Interviewer: The target is an outer membrane efflux protein from Bacteroidota, possibly just one domain of it, and the binder is a nanobody. Each chain is numbered sequentially.
Target sequence: MGYCQKQSNNKKNELELEYRNVKNEYNLAIETYANKQKNLTLAEKIERKNTIKFKEGISSSFELRQAQTQLYSSQQEYLQAIIDVINKKAELKNLLNIQK
Starting nanobody, the first parent sequence: QVQLVESGGGPVEAGGSLRLSCAASGRISDNLAMAWFRQAPGKEREFLSVLRWSGGSTSIADSVKGRFTMSRDPAKITVYLQMNGLKPEDTAVYYCAATEHLLLLFPEEEKVYNDWGQGTQVTVSS

Backbone model:
Amino acid sequence: MGYCQKQSNNKKNELELEYRNVKNEYNLAIETYANKQKNLTLAEKIERKNTIKFKEGISSSFELRQAQTQLYSSQQEYLQAIIDVINKKAELKNLLNIQK
Amino acid sequence: QVQLVESGGGPVEAGGSLRLSCAASGRISDNLAMAWFRQAPGKEREFLSVLRWSGGSTSIADSVKGRFTMSRDPAKITVYLQMNGLKPEDTAVYYCAATEHLLLLFPEEEKVYNDWGQGTQVTVSS
Repeated sequence: MGYCQKQSNNKKNELELEYRNVKNEYNLAIETYANKQKNLTLAEKIERKNTIKFKEGISSSFELRQAQTQLYSSQQEYLQAIIDVINKKAELKNLLNIQK
Repeated sequence: QVQLVESGGGPVEAGGSLRLSCAASGRISDNLAMAWFRQAPGKEREFLSVLRWSGGSTSIADSVKGRFTMSRDPAKITVYLQMNGLKPEDTAVYYCAATEHLLLLFPEEEKVYNDWGQGTQVTVSS
């Protein structure tokens, strides 16, 4: 009788800990997404400015290509951050379904 | 950055109505989205609604659907929260928030909003 109660309480505690851990990972994924979106916006502005400077003869093609490479990298990081949020949200939903 | 000023809060009796306003100023981009949140004493901040300025589309949280509506004044950068059928549990500080992102995929998450107002108190008495 007390043994069955202890096993049920231990299982409940393990599920609660797993939920808190995944919830923390979800919160981190959201923070990363927000930061990558800010980084993408900045990289877009820099690429635009370097395009204008290159066309006006003020800067080199090397400087423009550096800005374009950074823009591409920022786009890839942004897309990965979206995927990570979606995956962590799905993981939370699965844990909530187990608890019912 | 965007500056936000909420107004229209105050005391109201249960069953009553109240209209909140949030005026935005400063540097505004084409991708403006504005949202309402609230925080009751001892509780976490709760998402209520978001309006995407381009096109004027809105989303409302299920907890207040049917009672609260969000709208805008297209001539000003101002959004409204119309609150009907108010209950004592609606007592909270109501916050306006804004962000300027091309895609706002997770509007219910407070971390995605860059700019916040100082809040306006709504107190619903029995």

Designer: The structures and the effect of every swap are computed, inferred from how a structure prediction model rates the interface; nothing here is measured.

Interviewer: Trial 1 is N114M, late in the binder's third loop, CDR3. Would this variant bind the target less well than the parent sequence?

Designer: No, the prediction is that it binds about as well, so N114 stays. N114 makes only slight contact with the target's K38, and M114 lies against that lysine more fully. Nearby, the binder's T99 gains an H-bond to the target's Q37 while H101 loses its own. Methionine has no charge to offer a lysine, which may be why the extra contact brings no gain.

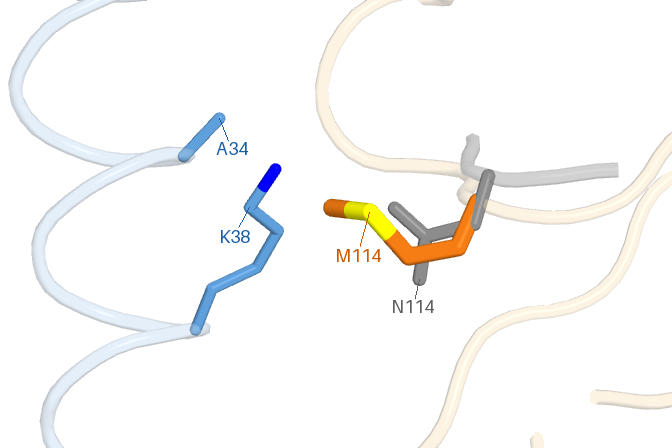
N114M in close-up, with the old side chain in gray, the new one in orange and the target's A34 and K38 in blue. Dashes in these pictures mark polar contacts in a single prediction; the description keeps to bonds found in a majority of the models.

Interviewer: Trial 2 is L102K, near the start of the same loop. Which direction does binding move?

Designer: Upward, by prediction, and K102 joins the parent sequence. L102 does little, just grazing the target's Q37. K102 forms a salt bridge with the target's E44. The likely reason is simple charge pairing: a positive side chain now meets a negative one.

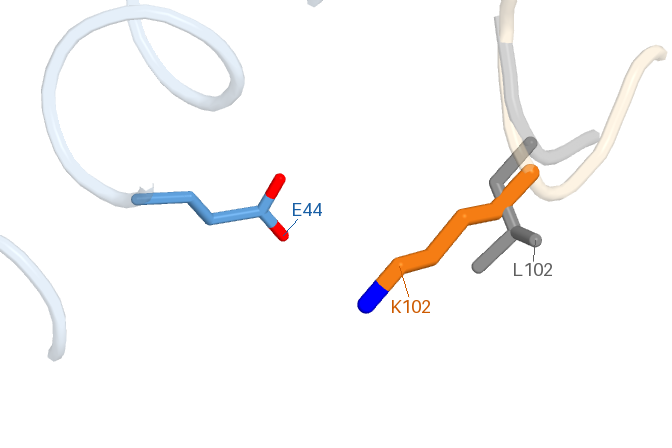
L102K in close-up, with the target's E44.

Interviewer: Trial 3 makes three swaps in CDR3 at once: L103I, F106Y and N114K. How would they change the interaction with the target?

Designer: They would weaken it, and the predicted loss is large, so none is kept. In the parent sequence, L103 makes backbone H-bonds to the target's Q37 and Y78, F106 packs against its I30, Y33 and V85, and N114 sits lightly by K38. With the swaps, the model can't settle on a placement, so there are no new contacts to trust. K114 would bring a positive charge near the target's K38, which could hurt, but this trial can't divide the blame among the three.

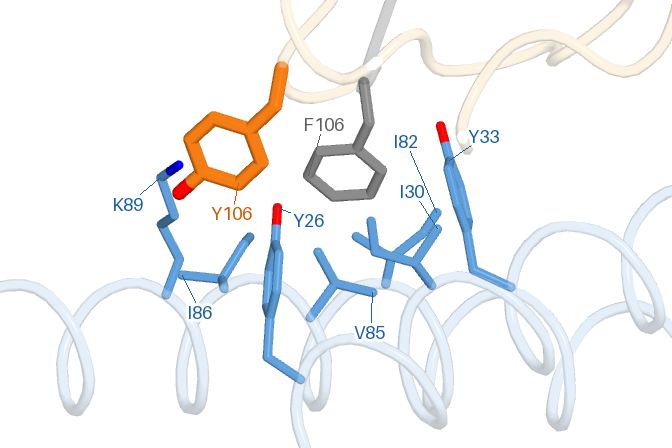
F106Y, one of the three swaps, in close-up with the target's Y26, I30, Y33, I82, V85, I86 and K89.

Interviewer: Trial 4 returns to position 114 with N114D alone. Should it be considered a gain-of-binding variant?

Designer: Yes, it is predicted to gain binding, and D114 enters the parent sequence. Here D114 still only brushes the target's K38, though later models of this same residue show a salt bridge. Other contacts improve too: H101 packs on K38 and H-bonds to the target's T41, and the backbone of L105 H-bonds to its Y33. A negative charge beside a lysine is the probable benefit.

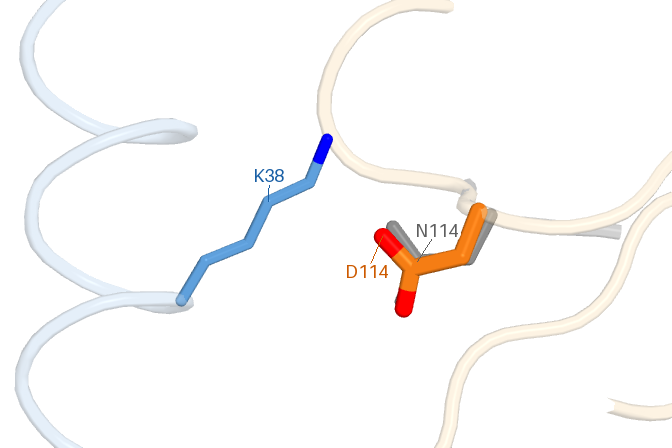
N114D in close-up, with the target's K38.

Interviewer: Trial 5 combines W53M, in the second loop, with L104P and L105F in CDR3. Would this variant bind the target less well than the parent sequence?

Designer: No, it is predicted to bind better, and all three swaps are kept. The contacts hardly explain it. Position 53 has no steady contact before or after, and position 104 only skims the target's Y33 and Q37 either way. F105 does what L105 did, packing on the target's Y33 and I82 with a backbone H-bond to Y33. An H-bond to Q37 passes from the backbone of L103 to that of H101. The larger, aromatic F105 may help, but no trial separates it from the other two.

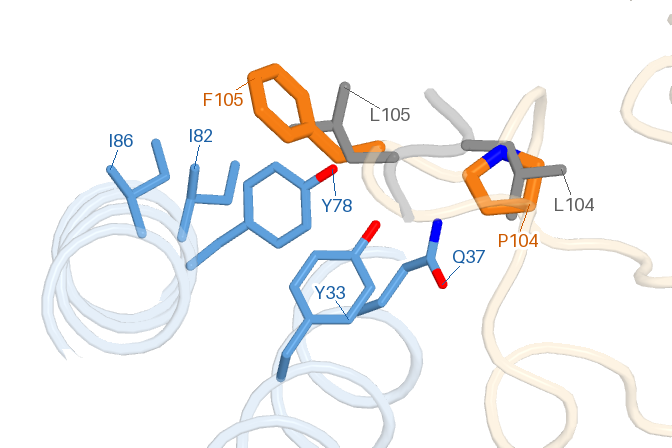
L104P and L105F in close-up, with the target's Y33, Q37, Y78, I82 and I86.

Interviewer: Trial 6 is K102R, trading one positive side chain for another. Which direction does binding move?

Designer: Nowhere; the prediction stays flat, and K102 remains. R102 keeps the salt bridge with the target's E44, packs on Q37, L40 and Y78, and adds an H-bond to T41. Meanwhile H101 loses its backbone H-bond to Q37. The charge, common to both residues, seems to matter more than the added contacts.

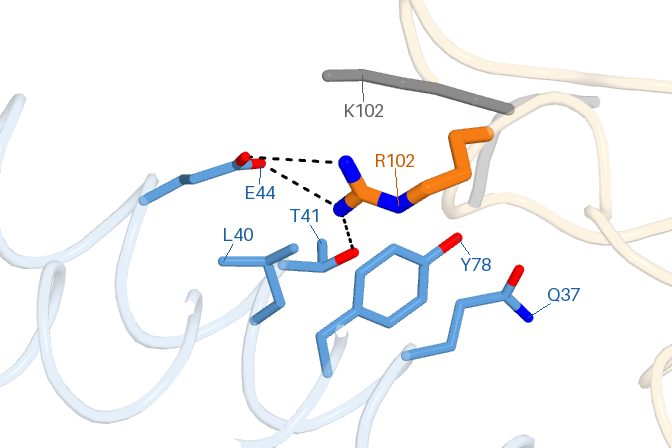
K102R in close-up, with the target's Q37, L40, T41, E44 and Y78.

Interviewer: Trial 7 is F106G, in the middle of CDR3. How would it change the interaction with the target?

Designer: It would weaken it greatly, according to the prediction, so F106 stays. In the parent sequence F106 now packs on the target's I30, Y33, I82, V85 and I86, a mostly greasy patch. With G106 the model finds no dependable placement. Glycine has no side chain to fill that patch, which probably accounts for the loss.

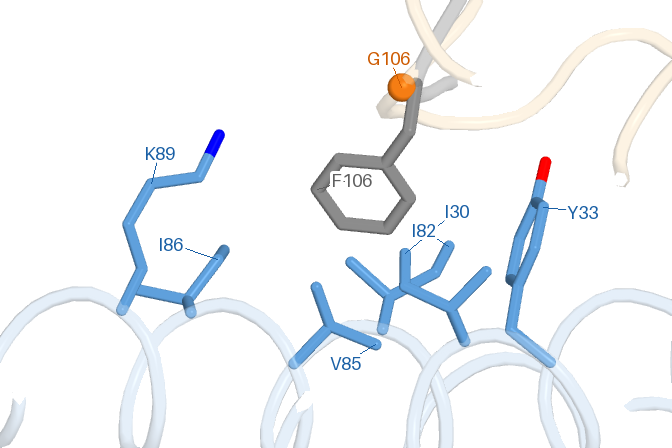
F106G laid onto the earlier design's pose, with the target's I30, Y33, I82, V85, I86 and K89.

Interviewer: Trial 8 is another triple: F105W, F106H and E109T. Should it be considered a gain-of-binding variant?

Designer: No, it is predicted to lose binding, and heavily; the parent sequence is unchanged. Before the swaps, F105 packs on the target's Y33 and I82, F106 fills the greasy patch, and E109 H-bonds to Y26 and packs on Y26 and I30. Afterwards the binder's placement is too uncertain to read. Histidine is more polar than phenylalanine and may suit the patch poorly, but the three effects can't be separated here.

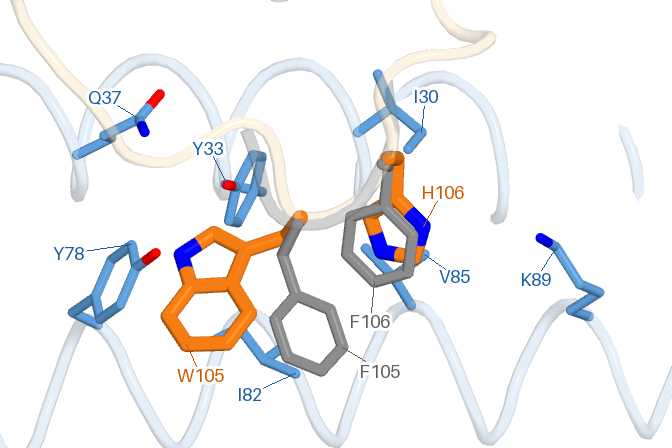
F105W and F106H laid onto the earlier design's pose, with the target's I30, Y33, Q37, Y78, I82, V85 and K89.

Interviewer: Trial 9 tests position 109 by itself, with E109A. Would this variant bind the target less well than the parent sequence?

Designer: Yes, much less well by prediction, so E109 stays. A109 still packs on the target's I30, but the H-bond to Y26 and the packing there are gone. Alanine's short, nonpolar side chain can't replace that H-bond, a plausible cause of the drop.

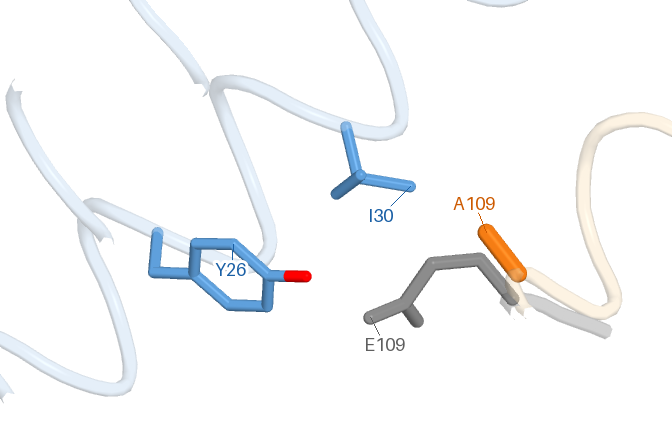
E109A in close-up, with the target's Y26 and I30.

Interviewer: Trial 10 is K111Q, two residues further on. Which direction does binding move?

Designer: Downward, and the predicted fall is large; K111 is retained. K111 packs on the target's E31 and forms a salt bridge with it. In the model of the variant the binder shifts, leaving Q111 with a faint touch on the target's N27, and H101 loses its backbone H-bond to Q37. Glutamine is polar but uncharged, so it can't supply the salt bridge.

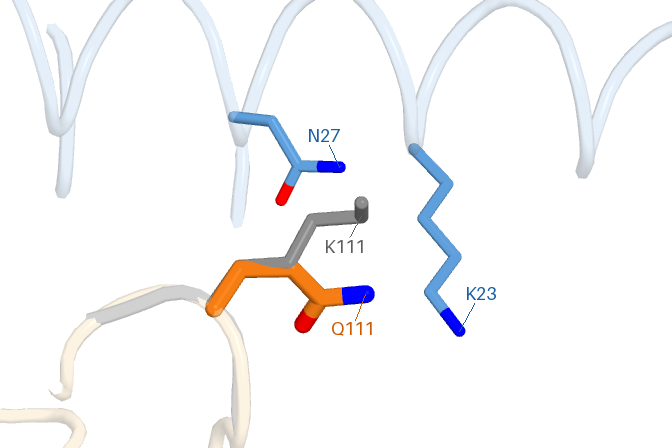
K111Q, with the old binder laid onto the new pose and the target's K23 and N27 shown.

Interviewer: Trial 11 is D114S, at a position already changed once. How would it change the interaction with the target?

Designer: It would weaken it, by prediction, so D114 stays. D114 is now modelled in a salt bridge with the target's K38, while S114 has no steady contact. Serine's lack of charge is the likely reason.

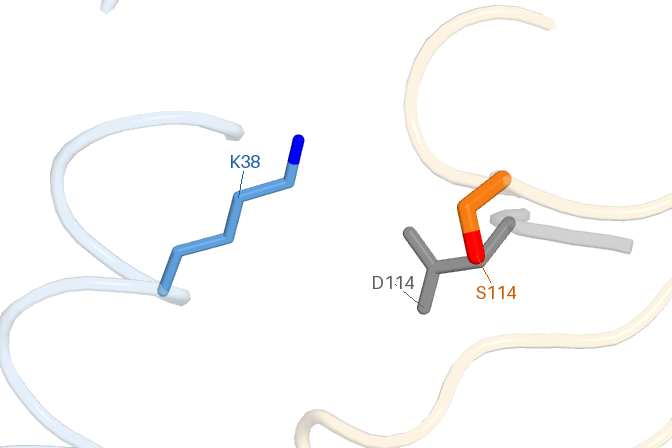
D114S in close-up, with the target's K38.

Interviewer: Trial 12 is F106Y, this time without companions. Should it be considered a gain-of-binding variant?

Designer: No, it is predicted to lose binding by a wide margin, and F106 stays. Y106 still packs on the target's I30, Y33 and V85, but contact with I82 and I86 goes, and the binder shifts. Tyrosine keeps the aromatic ring and adds a polar hydroxyl, which a greasy patch may not accommodate.

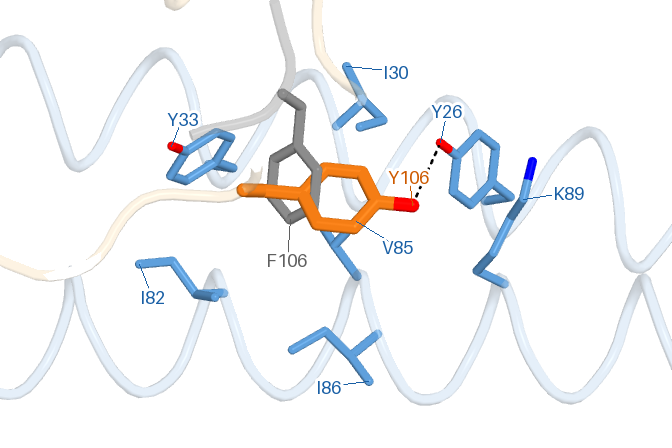
F106Y, tested singly, in close-up with the target's Y26, I30, Y33, I82, V85, I86 and K89.

Interviewer: Trial 13 keeps position 106 greasy with F106L. Would this variant bind the target less well than the parent sequence?

Designer: Yes, far less well by prediction, so L106 is not kept. It still packs on the target's Y33, I82, V85 and I86, and its backbone H-bonds to Y33, but contact with I30 is lost and the binder moves. L103 and P104 pick up contacts with Y78, and K111 with A34, while H101 loses its contacts with Q37, K38 and T41. Leucine is greasy but has no aromatic ring, which may be what the site misses.

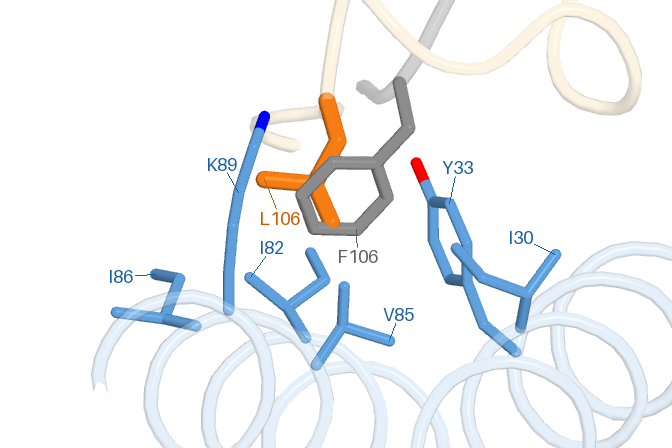
F106L in close-up, with the target's I30, Y33, I82, V85, I86 and K89.

Interviewer: Trial 14 puts a charge there: F106K. Which direction does binding move?

Designer: Downward, with a large predicted loss, and F106 stays. The model gives no trustworthy placement for K106. A positive charge facing a mainly greasy patch is a reasonable explanation.

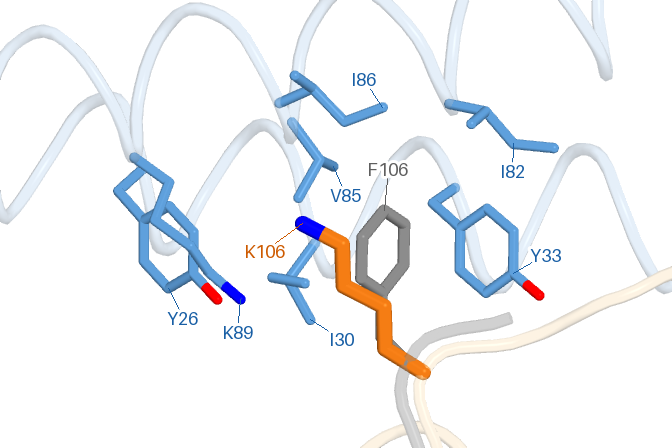
F106K laid onto the earlier design's pose, with the target's Y26, I30, Y33, I82, V85, I86 and K89.

Interviewer: Trial 15 is D114G. How would it change the interaction with the target?

Designer: It would weaken it, the model predicts, so D114 stays. The salt bridge with the target's K38 disappears, and G114 has no steady contact. Like serine, glycine brings no charge to pair with the lysine.

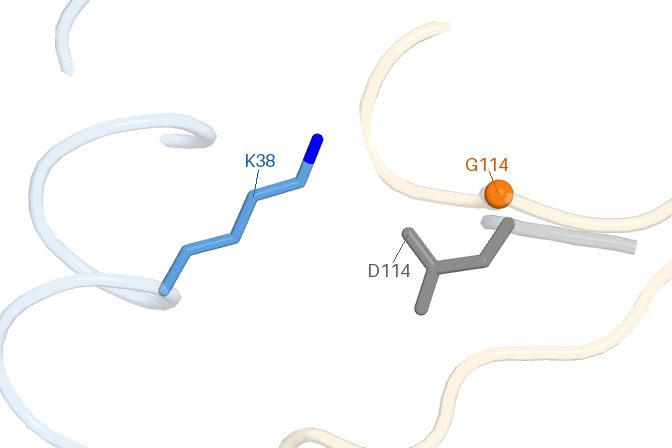
D114G in close-up, with the target's K38.

Interviewer: Trial 16 is F106V. Should it be considered a gain-of-binding variant?

Designer: No, a large loss of binding is predicted, and the parent sequence stands. V106 keeps no steady contact with the target, the binder shifts, and D114 loses its salt bridge with K38. Valine is greasy but much smaller than phenylalanine, so it probably can't fill the same space.

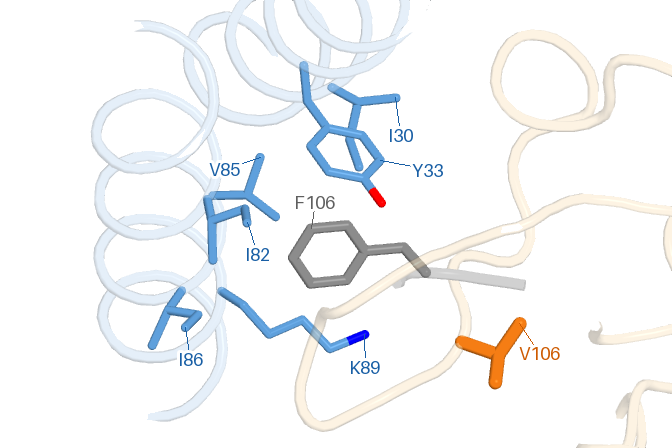
F106V in close-up, with the target's I30, Y33, I82, V85, I86 and K89.

Interviewer: Trial 17 is V112I, adding a little bulk. Would this variant bind the target less well than the parent sequence?

Designer: Yes, much less well by prediction, so V112 stays. The contacts don't account for it: both residues pack on the target's Y33. H101 does lose its backbone H-bond to Q37, but K102R loses that too and comes out flat. Tight space around the side chain is possible, though unproven.

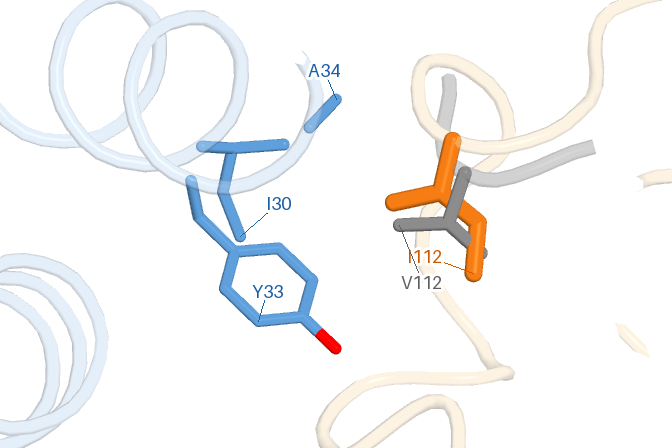
V112I in close-up, with the target's I30, Y33 and A34.

Interviewer: Which sequence stands as the overall best?

Designer: The one from trial 5, carrying L102K, N114D, W53M, L104P and L105F. It is predicted to bind far better than the start.
Final sequence: QVQLVESGGGPVEAGGSLRLSCAASGRISDNLAMAWFRQAPGKEREFLSVLRMSGGSTSIADSVKGRFTMSRDPAKITVYLQMNGLKPEDTAVYYCAATEHKLPFFPEEEKVYDDWGQGTQVTVSS

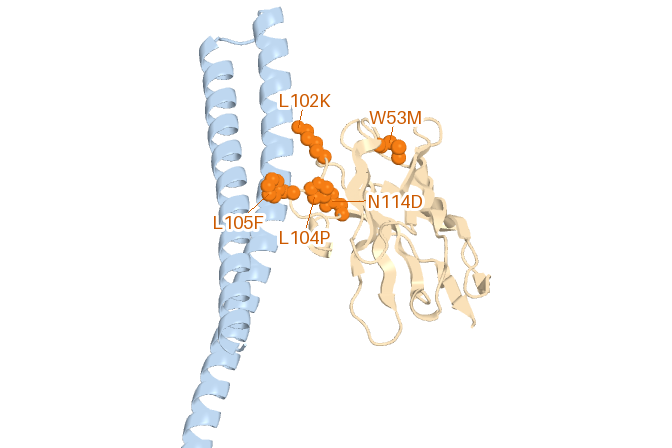
The whole final complex, with the target in pale blue, the binder in pale orange and the side chains that differ from the start as orange spheres.

Interviewer: What does this target want from a binder?

Designer: The predictions favor a CDR3 with a greasy aromatic centre and well-placed charges around it. Position 106 wants phenylalanine, against the target's I30, Y33, I82, V85 and I86. Tyrosine, leucine, valine, glycine and lysine each cost a great deal there on their own; histidine was tried only alongside other swaps.

Around that centre, charges should oppose the target's. Position 102 wants a positive side chain for E44, and lysine or arginine serves about equally. Position 111 wants lysine for E31, since uncharged glutamine fails. Position 114 wants aspartate for K38: asparagine, serine and glycine all do worse, and methionine only matches asparagine. Position 109 favors glutamate, which reaches Y26, over alanine.

Position 112 favors valine over isoleucine, for reasons the contacts leave open. Phenylalanine at 105 looks suitable, but its gain arrived together with W53M and L104P. H101 and E108 also contact the target in the final model, at Q37, K38 and T41 and at K89 respectively, but no swap tests either one.